# Designing a minibinder against a HEPN domain protein

The target was a HEPN domain-containing protein from unclassified Candidatus Micrarchaeota.

Target sequence: MKRNLSDLLRDNEVKAVKPDEEQAKDCIAVAERDLKASLANLKMGEFDWAFAVAYNAMIQATRALMLAEGYAPVGEAHHKAVVDYAWMKLGASAEGEAEFFEHARKKRHHVVYDKAGTVTRREAEEALTHATKLVAAIKNKLKR

Starting binder sequence: SEEEELSEEEVREKLRFLLFEFLDGRLDGKEVKKELRKIAKKASNPKFKRIIKNFERMLDLMR

This is the structural model for those sequences.
């Protein structure tokens, strides 16, 4: 079960900040560039990079949502807090994408510390697909 | 270099860590390109030309 916003604030993993629509737009732009770069990596056969960049797109898009809503991640736990925020805000409408985001967070840890070539083509393709859907879901939420 | 020529695994490991430094915001684009040039000097064997060029292309798309 994912933590709610009160839990994240209480645990000092998320902090309240002034809502920042401009910085949120910048984070979305980064996420969209990441999706493009991830596809290019996939085409070049660089599956570790394709996965890592697609995962970063999910992080950046969720940070955009947080910033627009007046929150920012705090400290070394920021990836987990970002994932929990995505689940809290999108789980009802984009449960598969939020669930994949948590699995990708765990996989990303292994990509960083394991030997090169731990990501298959299928895994990289899946990451890009889910990241594309998550970015789209967040962009739609930000329109509202 | 006969001294310390990197294996393919070592080159890929260095590039992967460099990517994470960039994605996590610990290095900006200019710093990443500077570090990439250092890796390229140590990976002078022509067999590494493609992966270095691929990494540069990825960075250009994320600028």
């Amino acid at each position: 079960m994912k933590r709610n916003l009160s839990d994240l604030l209480r645990d000092n993993e998320v902090k309240a900040v002034k809502p920042d629509e401009e910085q949120a737009k910048d984070c979305i732009a980064v996420a969209e560039r990441d999706l493009k770069a991830s596809l290019a990596n996939l085409k070049m056969g660089e599956f570790d990079w394709a996965f890592a960049v697609a995962y970063n797109a999910m992080i950046q898009a969720t940070r955009a949502l947080m910033l627009a809503e007046g929150y920012a991640p705090v400290g070394e736990a920021h990836h987990k807090a970002v994932v929990d925020y995505a689940w809290m805000k999108l789980g009802a409408s984009a449960e598969g994408e939020a669930e994949f985001f948590e699995h990708a967070r765990k996989k990303r840890h292994h990509v960083v510390y394991d030997k090169a070539g731990t990501v298959t083509r299928r895994e990289a393709e899946e990451a890009l697909t889910h990241a594309t859907k998550l970015v789209a879901a967040i962009k739609n939420k930000l329109k509202r | 270099s006969e001294e310390e020529e990197l294996s393919e695994e070592e080159v890929r490991e260095k590039l992967r860590f460099l990517l994470f430094e960039f994605l996590d915001g610990r290095l900006d684009g200019k710093e990443v390109k500077k570090e990439l040039r250092k890796i390229a000097k140590k990976a002078s064997n022509p067999k590494f030309k493609r992966i270095i060029k691929n990494f540069e292309r990825m960075l250009d798309l994320m600028r």

All structures here were modeled, so every effect on binding is a prediction rather than a measurement.

## The helices facing target W49

Trial 1 introduced L15F, R16T and L19M into the starting binder, which served as the reference, and was flagged for a possible loss of predicted affinity. Binder F15 and M19 kept the leucines' contacts with target W49. T16 hydrogen-bonded to W49 but lacked arginine's salt bridge to target D48 and hydrogen bond to the target V111 backbone. Binder N54 and M58 also left W49, so poorer coverage of that ring may have contributed.

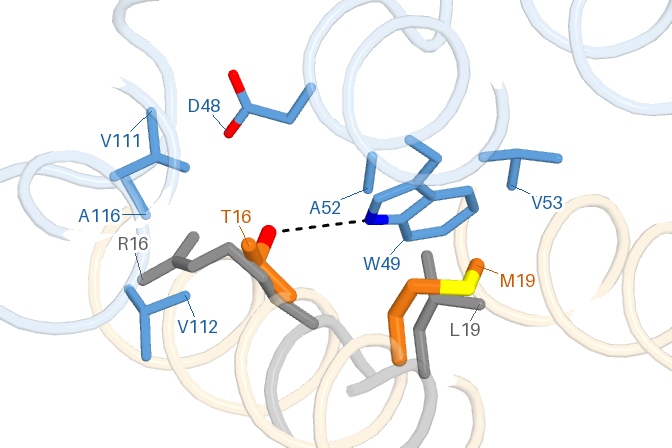
R16T and L19M near target D48, W49 and V111, with old side chains in gray, new ones in orange and target residues in blue. The close-ups each come from a single predicted structure, whose polar contacts are dashed; the description keeps to bonds found in a majority of the models.

In trial 2, the L23A, D24Q and N54Y variant was predicted to bind far worse than the reference. It could not be placed reliably, leaving only the old contacts as a guide. Binder L23 had rested against target A52, V53 and N56, D24 had paired with target R108, and N54 had touched target M44 and W49. Losing both nonpolar bulk and a charge pair was a plausible cause.

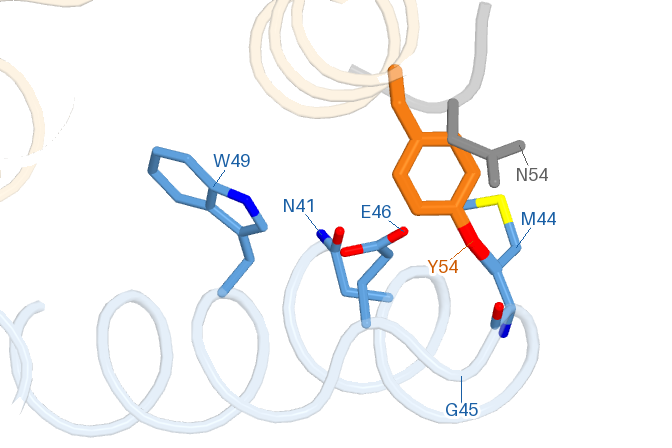
N54Y near target M44, E46 and W49.

With E9K, F17M and L19R in trial 3, predicted binding was much poorer. Binder position 9 stayed clear of the target, while M17 newly reached target V112. R19 formed a salt bridge with target D48 but gave up leucine's contact with V53. The bridge from binder R12 to target E46 also disappeared, as did the contact of binder L15 with target W49. A charge in this nonpolar patch may have unsettled its neighbors.

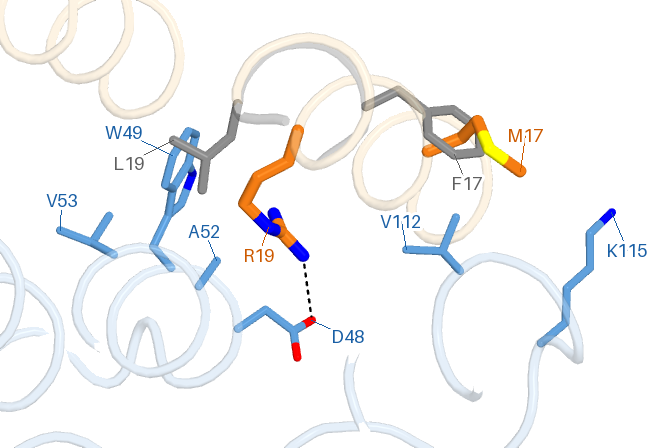
L19R and F17M near target D48, W49, V53 and V112.

Trial 4, with F55M, M58V and L61M, was flagged for a large predicted loss and gave no dependable complex. In the binder's third helix, F55 had lain against target W49, M58 against N41 and W49, and L61 against A37. The replacements were all nonpolar, which suggested that shape mattered as well as hydrophobicity.

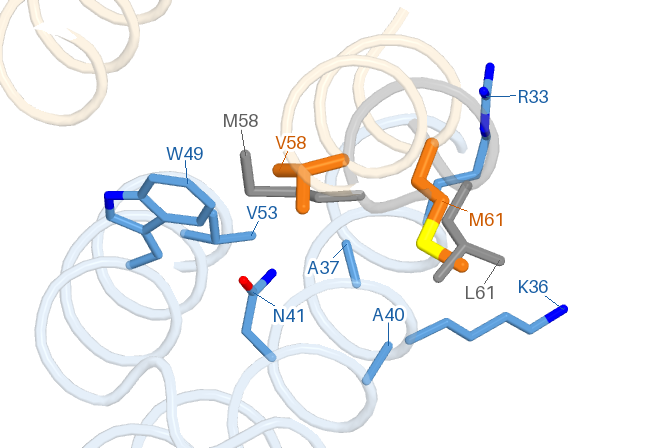
L61M and M58V near target A37, N41 and W49.

The F17L, L19Q and F20H variant of trial 5 probably bound far worse, according to the modeling, and its pose shifted. Binder position 17 remained out of contact. Q19 kept target W49 but lost V53, while H20 kept target V111 and V112 but lost phenylalanine's contacts with A52 and R108. New hydrogen bonds elsewhere apparently did not compensate for a more polar binding face.

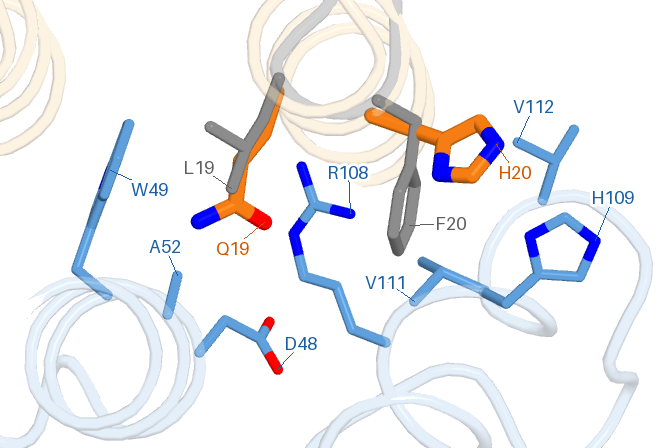
F20H and L19Q near target W49, R108, V111 and V112, with the old binder laid onto the new pose.

When F17L, M58F and R63K were made in trial 6, binding was expected to be much poorer, and the binder's position was uncertain. Binder F17 had made no lasting contact, and the terminal R63 had only grazed target R33. That cast suspicion on position 58, where a rigid ring might have fitted badly beside target N41 and W49.

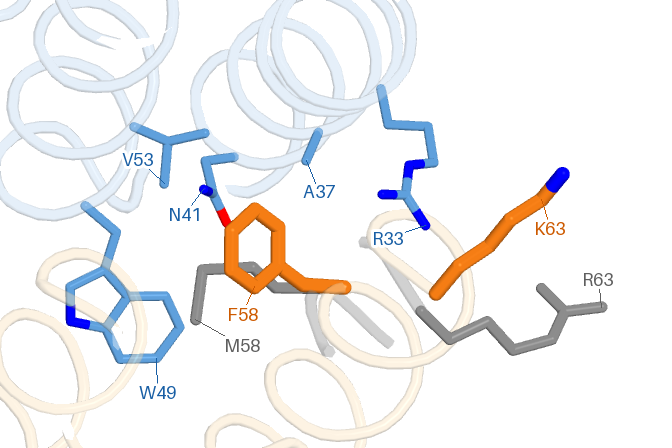
M58F and R63K near target R33, N41 and W49, with the variant laid onto the earlier design's pose.

Trial 7 combined L19V, F20V and F55L and drew a flag for a large predicted affinity loss. No trustworthy pose emerged. Binder L19 and F55 had both touched target W49, and F20 had spanned target A52, R108, V111 and V112. Shrinking all three together may have removed too much surface, and valine also favors helices less than leucine does.

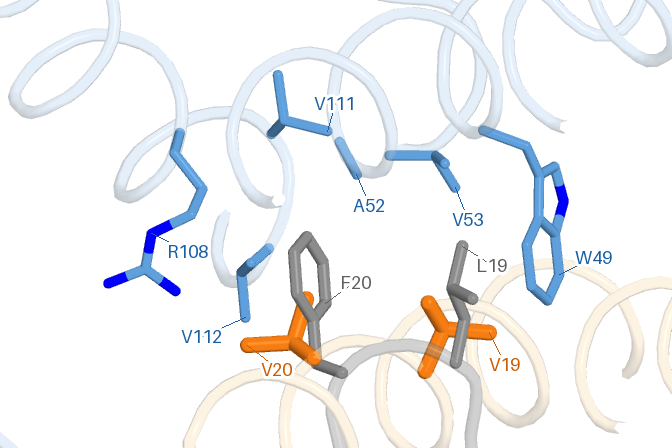
F20V and L19V near target W49, V53, R108 and V112.

## The first helix near target E46 and V112

In trial 8, the E9L, R12F and F17Y variant was modeled as binding far worse, with no reliable placement. Of the original binder residues, only R12 had held a steady contact, its salt bridge to target E46. Phenylalanine could not supply that positive charge, making it the likeliest suspect.

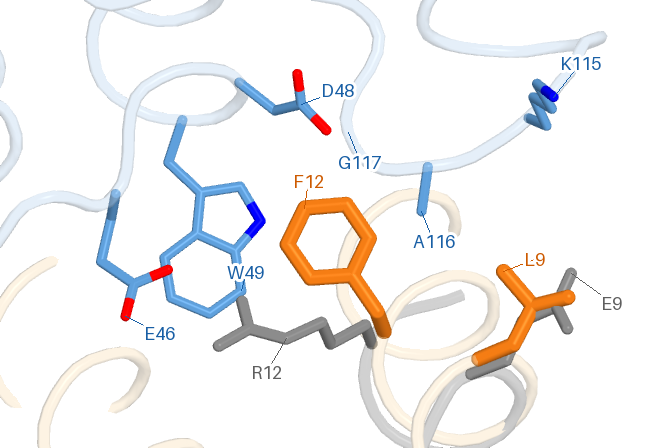
R12F and E9L near target E46, D48 and W49.

With L19I, F20N and L61F in trial 9, predicted binding was much weaker. Binder I19 touched target Y113 instead of W49 and V53, N20 had no stable partner, and F61 met target A40 and M44 instead of A37. Isoleucine branches closer to the backbone than leucine, but this relocation could not be assigned to one substitution.

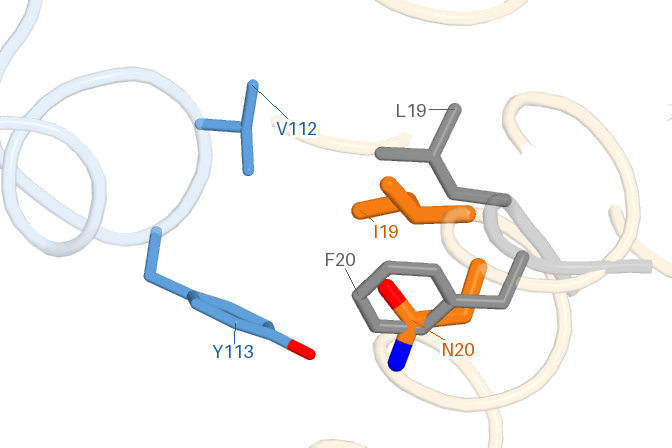
F20N and L19I near target V112 and Y113, with the old binder laid onto the new pose.

## Around target N41, V53 and D48

Trial 10, with F17I, F55Y and M58H, was flagged for a large computed loss. Binder I17 stayed out of contact, Y55 kept target W49 and added a hydrogen bond to E46, and H58 hydrogen-bonded to target N41 and touched A37 but left W49. Meanwhile binder L19 and L23 lost target V53, and binder I51 lost target W49. The polar gains seemed to come at the cost of nonpolar fit.

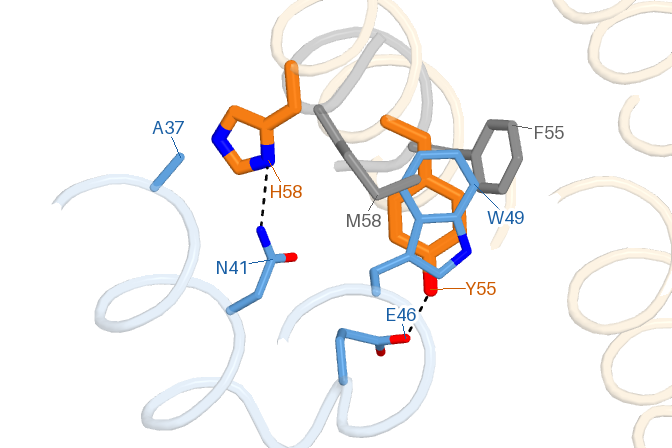
M58H and F55Y near target N41, E46 and W49, with the old binder laid onto the new pose.

The L15W, L23Y and R63D variant of trial 11 was predicted to bind far worse and had no credible docked structure. Binder L15 had met target W49, and L23 had fitted against target A52, V53 and N56, so large rings may have crowded both sites. R63D also reversed a charge close to target R33.

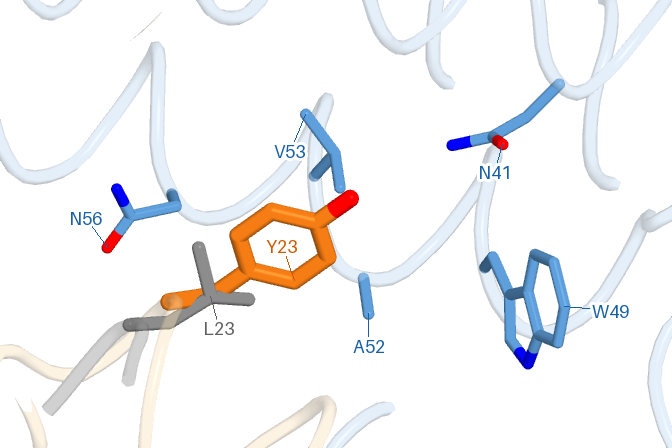
L23Y near target A52, V53 and N56, with the variant laid onto the earlier design's pose.

Once R16P, F17E and L61F were made in trial 12, binding was expected to be much poorer, and the pose was unresolved. Proline could not reproduce the bonds from binder R16 to target D48 and V111. Lacking a backbone amide hydrogen, it probably also disrupted the first helix. Any effects at position 17, or at position 61 beside target A37, could not be separated from this.

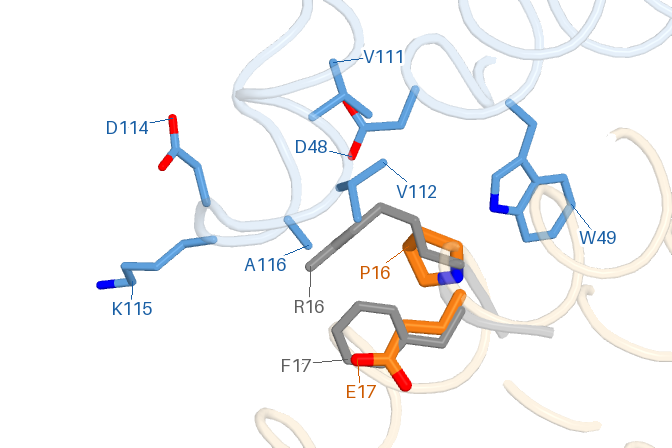
R16P and F17E near target D48, V111 and V112, with the variant laid onto the earlier design's pose.

Trial 13, with E13Q, R16I and M58T, was flagged for a possible gain in predicted affinity. Where binder E13 had lacked a steady partner, Q13 hydrogen-bonded to the backbone of target V111, V112 and A116. I16 traded arginine's polar bonds for close contact with target D48 and V112. T58 left target W49 but hydrogen-bonded to N41, and binder D24 gained contacts with target A77 and H79.

Histidine 58 had also bonded to target N41 in trial 10, so that bond alone guaranteed nothing, and threonine's compactness may have helped. Binder L19 and L23 lost target V53 here too, showing that this loss could be tolerated. All three substitutions were carried into the new reference.

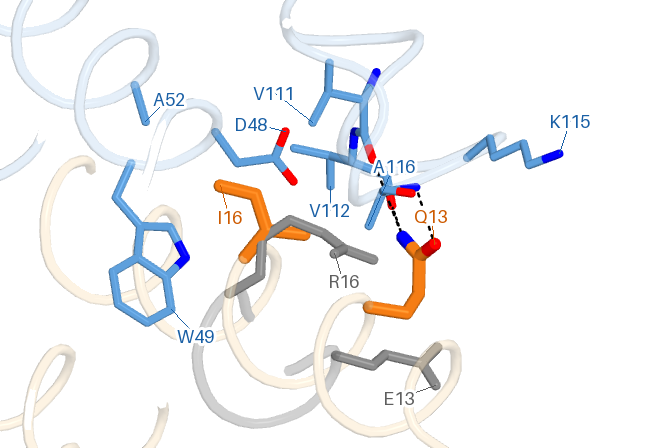
R16I and E13Q near target D48, V111, V112 and A116.

## The margins of the W49 patch

In trial 14, the R12E, L15R and I51V variant was predicted to bind far worse than the new reference. Binder E12 lost the salt bridge to target E46 and sat near the like charge of D48. R15 took over the bridge while still touching target W49, but the shorter binder V51 no longer reached that ring. Repulsion and reduced coverage probably outweighed the replacement bridge.

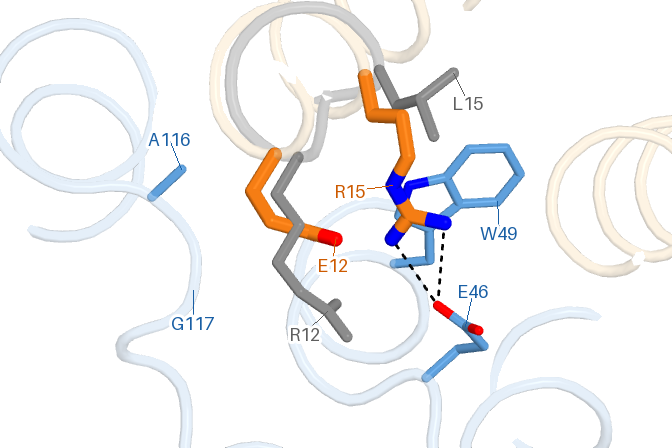
L15R and R12E near target E46 and W49.

When Q13E, F20A and M62L were made in trial 15, predicted binding improved. Restoring binder E13 removed glutamine's backbone hydrogen bonds, which were evidently dispensable, but kept contact with target A116. A20 retained only target V112 from phenylalanine's broad footprint. L62 kept methionine's contacts with target R33 and V53 and added A37.

Binder L23 also regained target V53, and binder N54 regained target W49. Helix-favoring alanine may have let the binder settle more comfortably, though no substitution was tested alone. This variant became the reference.

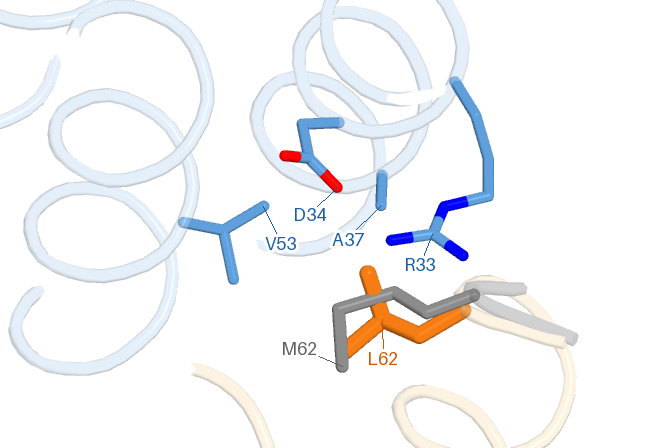
M62L near target R33, A37 and V53.

Trial 16, with L15Q, A20P and T58P, was flagged for a large predicted loss and could not be docked with confidence. Binder L15 had touched target W49, A20 had touched V112, and T58 had bonded to N41. A proline in each contacting helix probably distorted the scaffold, obscuring any effect of the polar glutamine.

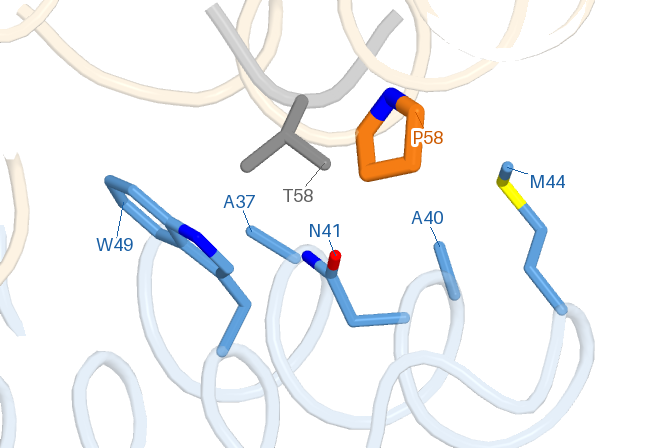
T58P near target A37, N41 and W49.

The E13K, L19R and D24N variant of trial 17 was modeled as binding far worse, in a shifted pose. Binder K13 lost target A116. N24 kept just a hydrogen bond to target R108, losing the salt bridge and the contacts with A77 and H79. As in trial 3, binder R19 paired with target D48, while R12 lost target E46 and L15 lost target W49. The repetition suggested that arginine 19 pulled the helix out of place.

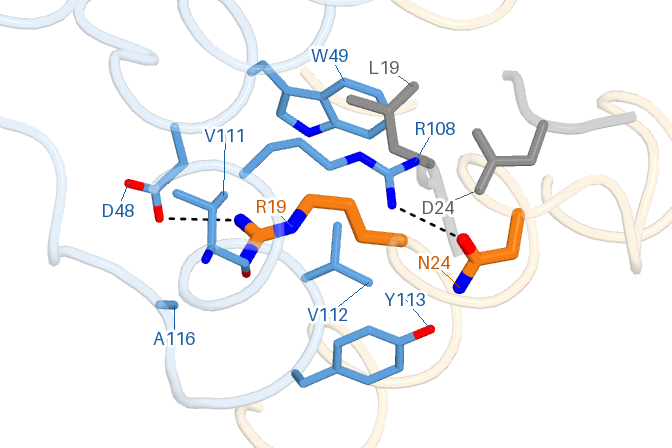
L19R and D24N near target D48, W49, R108 and V111.

## What the target wants from a binder

The best design came from trial 15. It differed from the start by R16I, F20A, M58T and M62L, and was predicted to bind better, with a confidently modeled interface.

Final binder sequence: SEEEELSEEEVREKLIFLLAEFLDGRLDGKEVKKELRKIAKKASNPKFKRIIKNFERTLDLLR

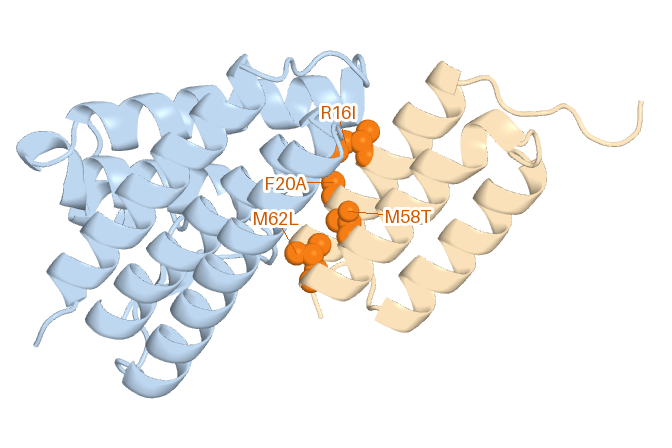
The final complex, with the target in pale blue, the binder in pale orange and side chains that differ from the start as orange spheres.

The predictions favored surrounding target W49 with binder L15, L19, I51 and F55, with N54 alongside. Nonpolar side chains of moderate size extended this patch: binder L23 met target A52 and V53, and L61 and L62 met target A37. Every variant that replaced L19 fared worse, although each carried other substitutions.

At the margins, the predictions favored a positive binder residue 12 opposite target E46 and a negative residue 24 opposite target R108 and H79. The preferred combination also had isoleucine 16 and alanine 20 against target V112, and a small hydrogen-bonding threonine 58 against target N41.

The modeling argued against prolines in the contacting helices, arginine at binder position 19, a negative charge at 12, and large rings at 15, 23 or 58. Since substitutions always came in groups, these preferences remained inferences. Extra hydrogen bonds or salt bridges appeared in several designs predicted to be weaker, so the fit of the whole face seemed to matter more than any added bond.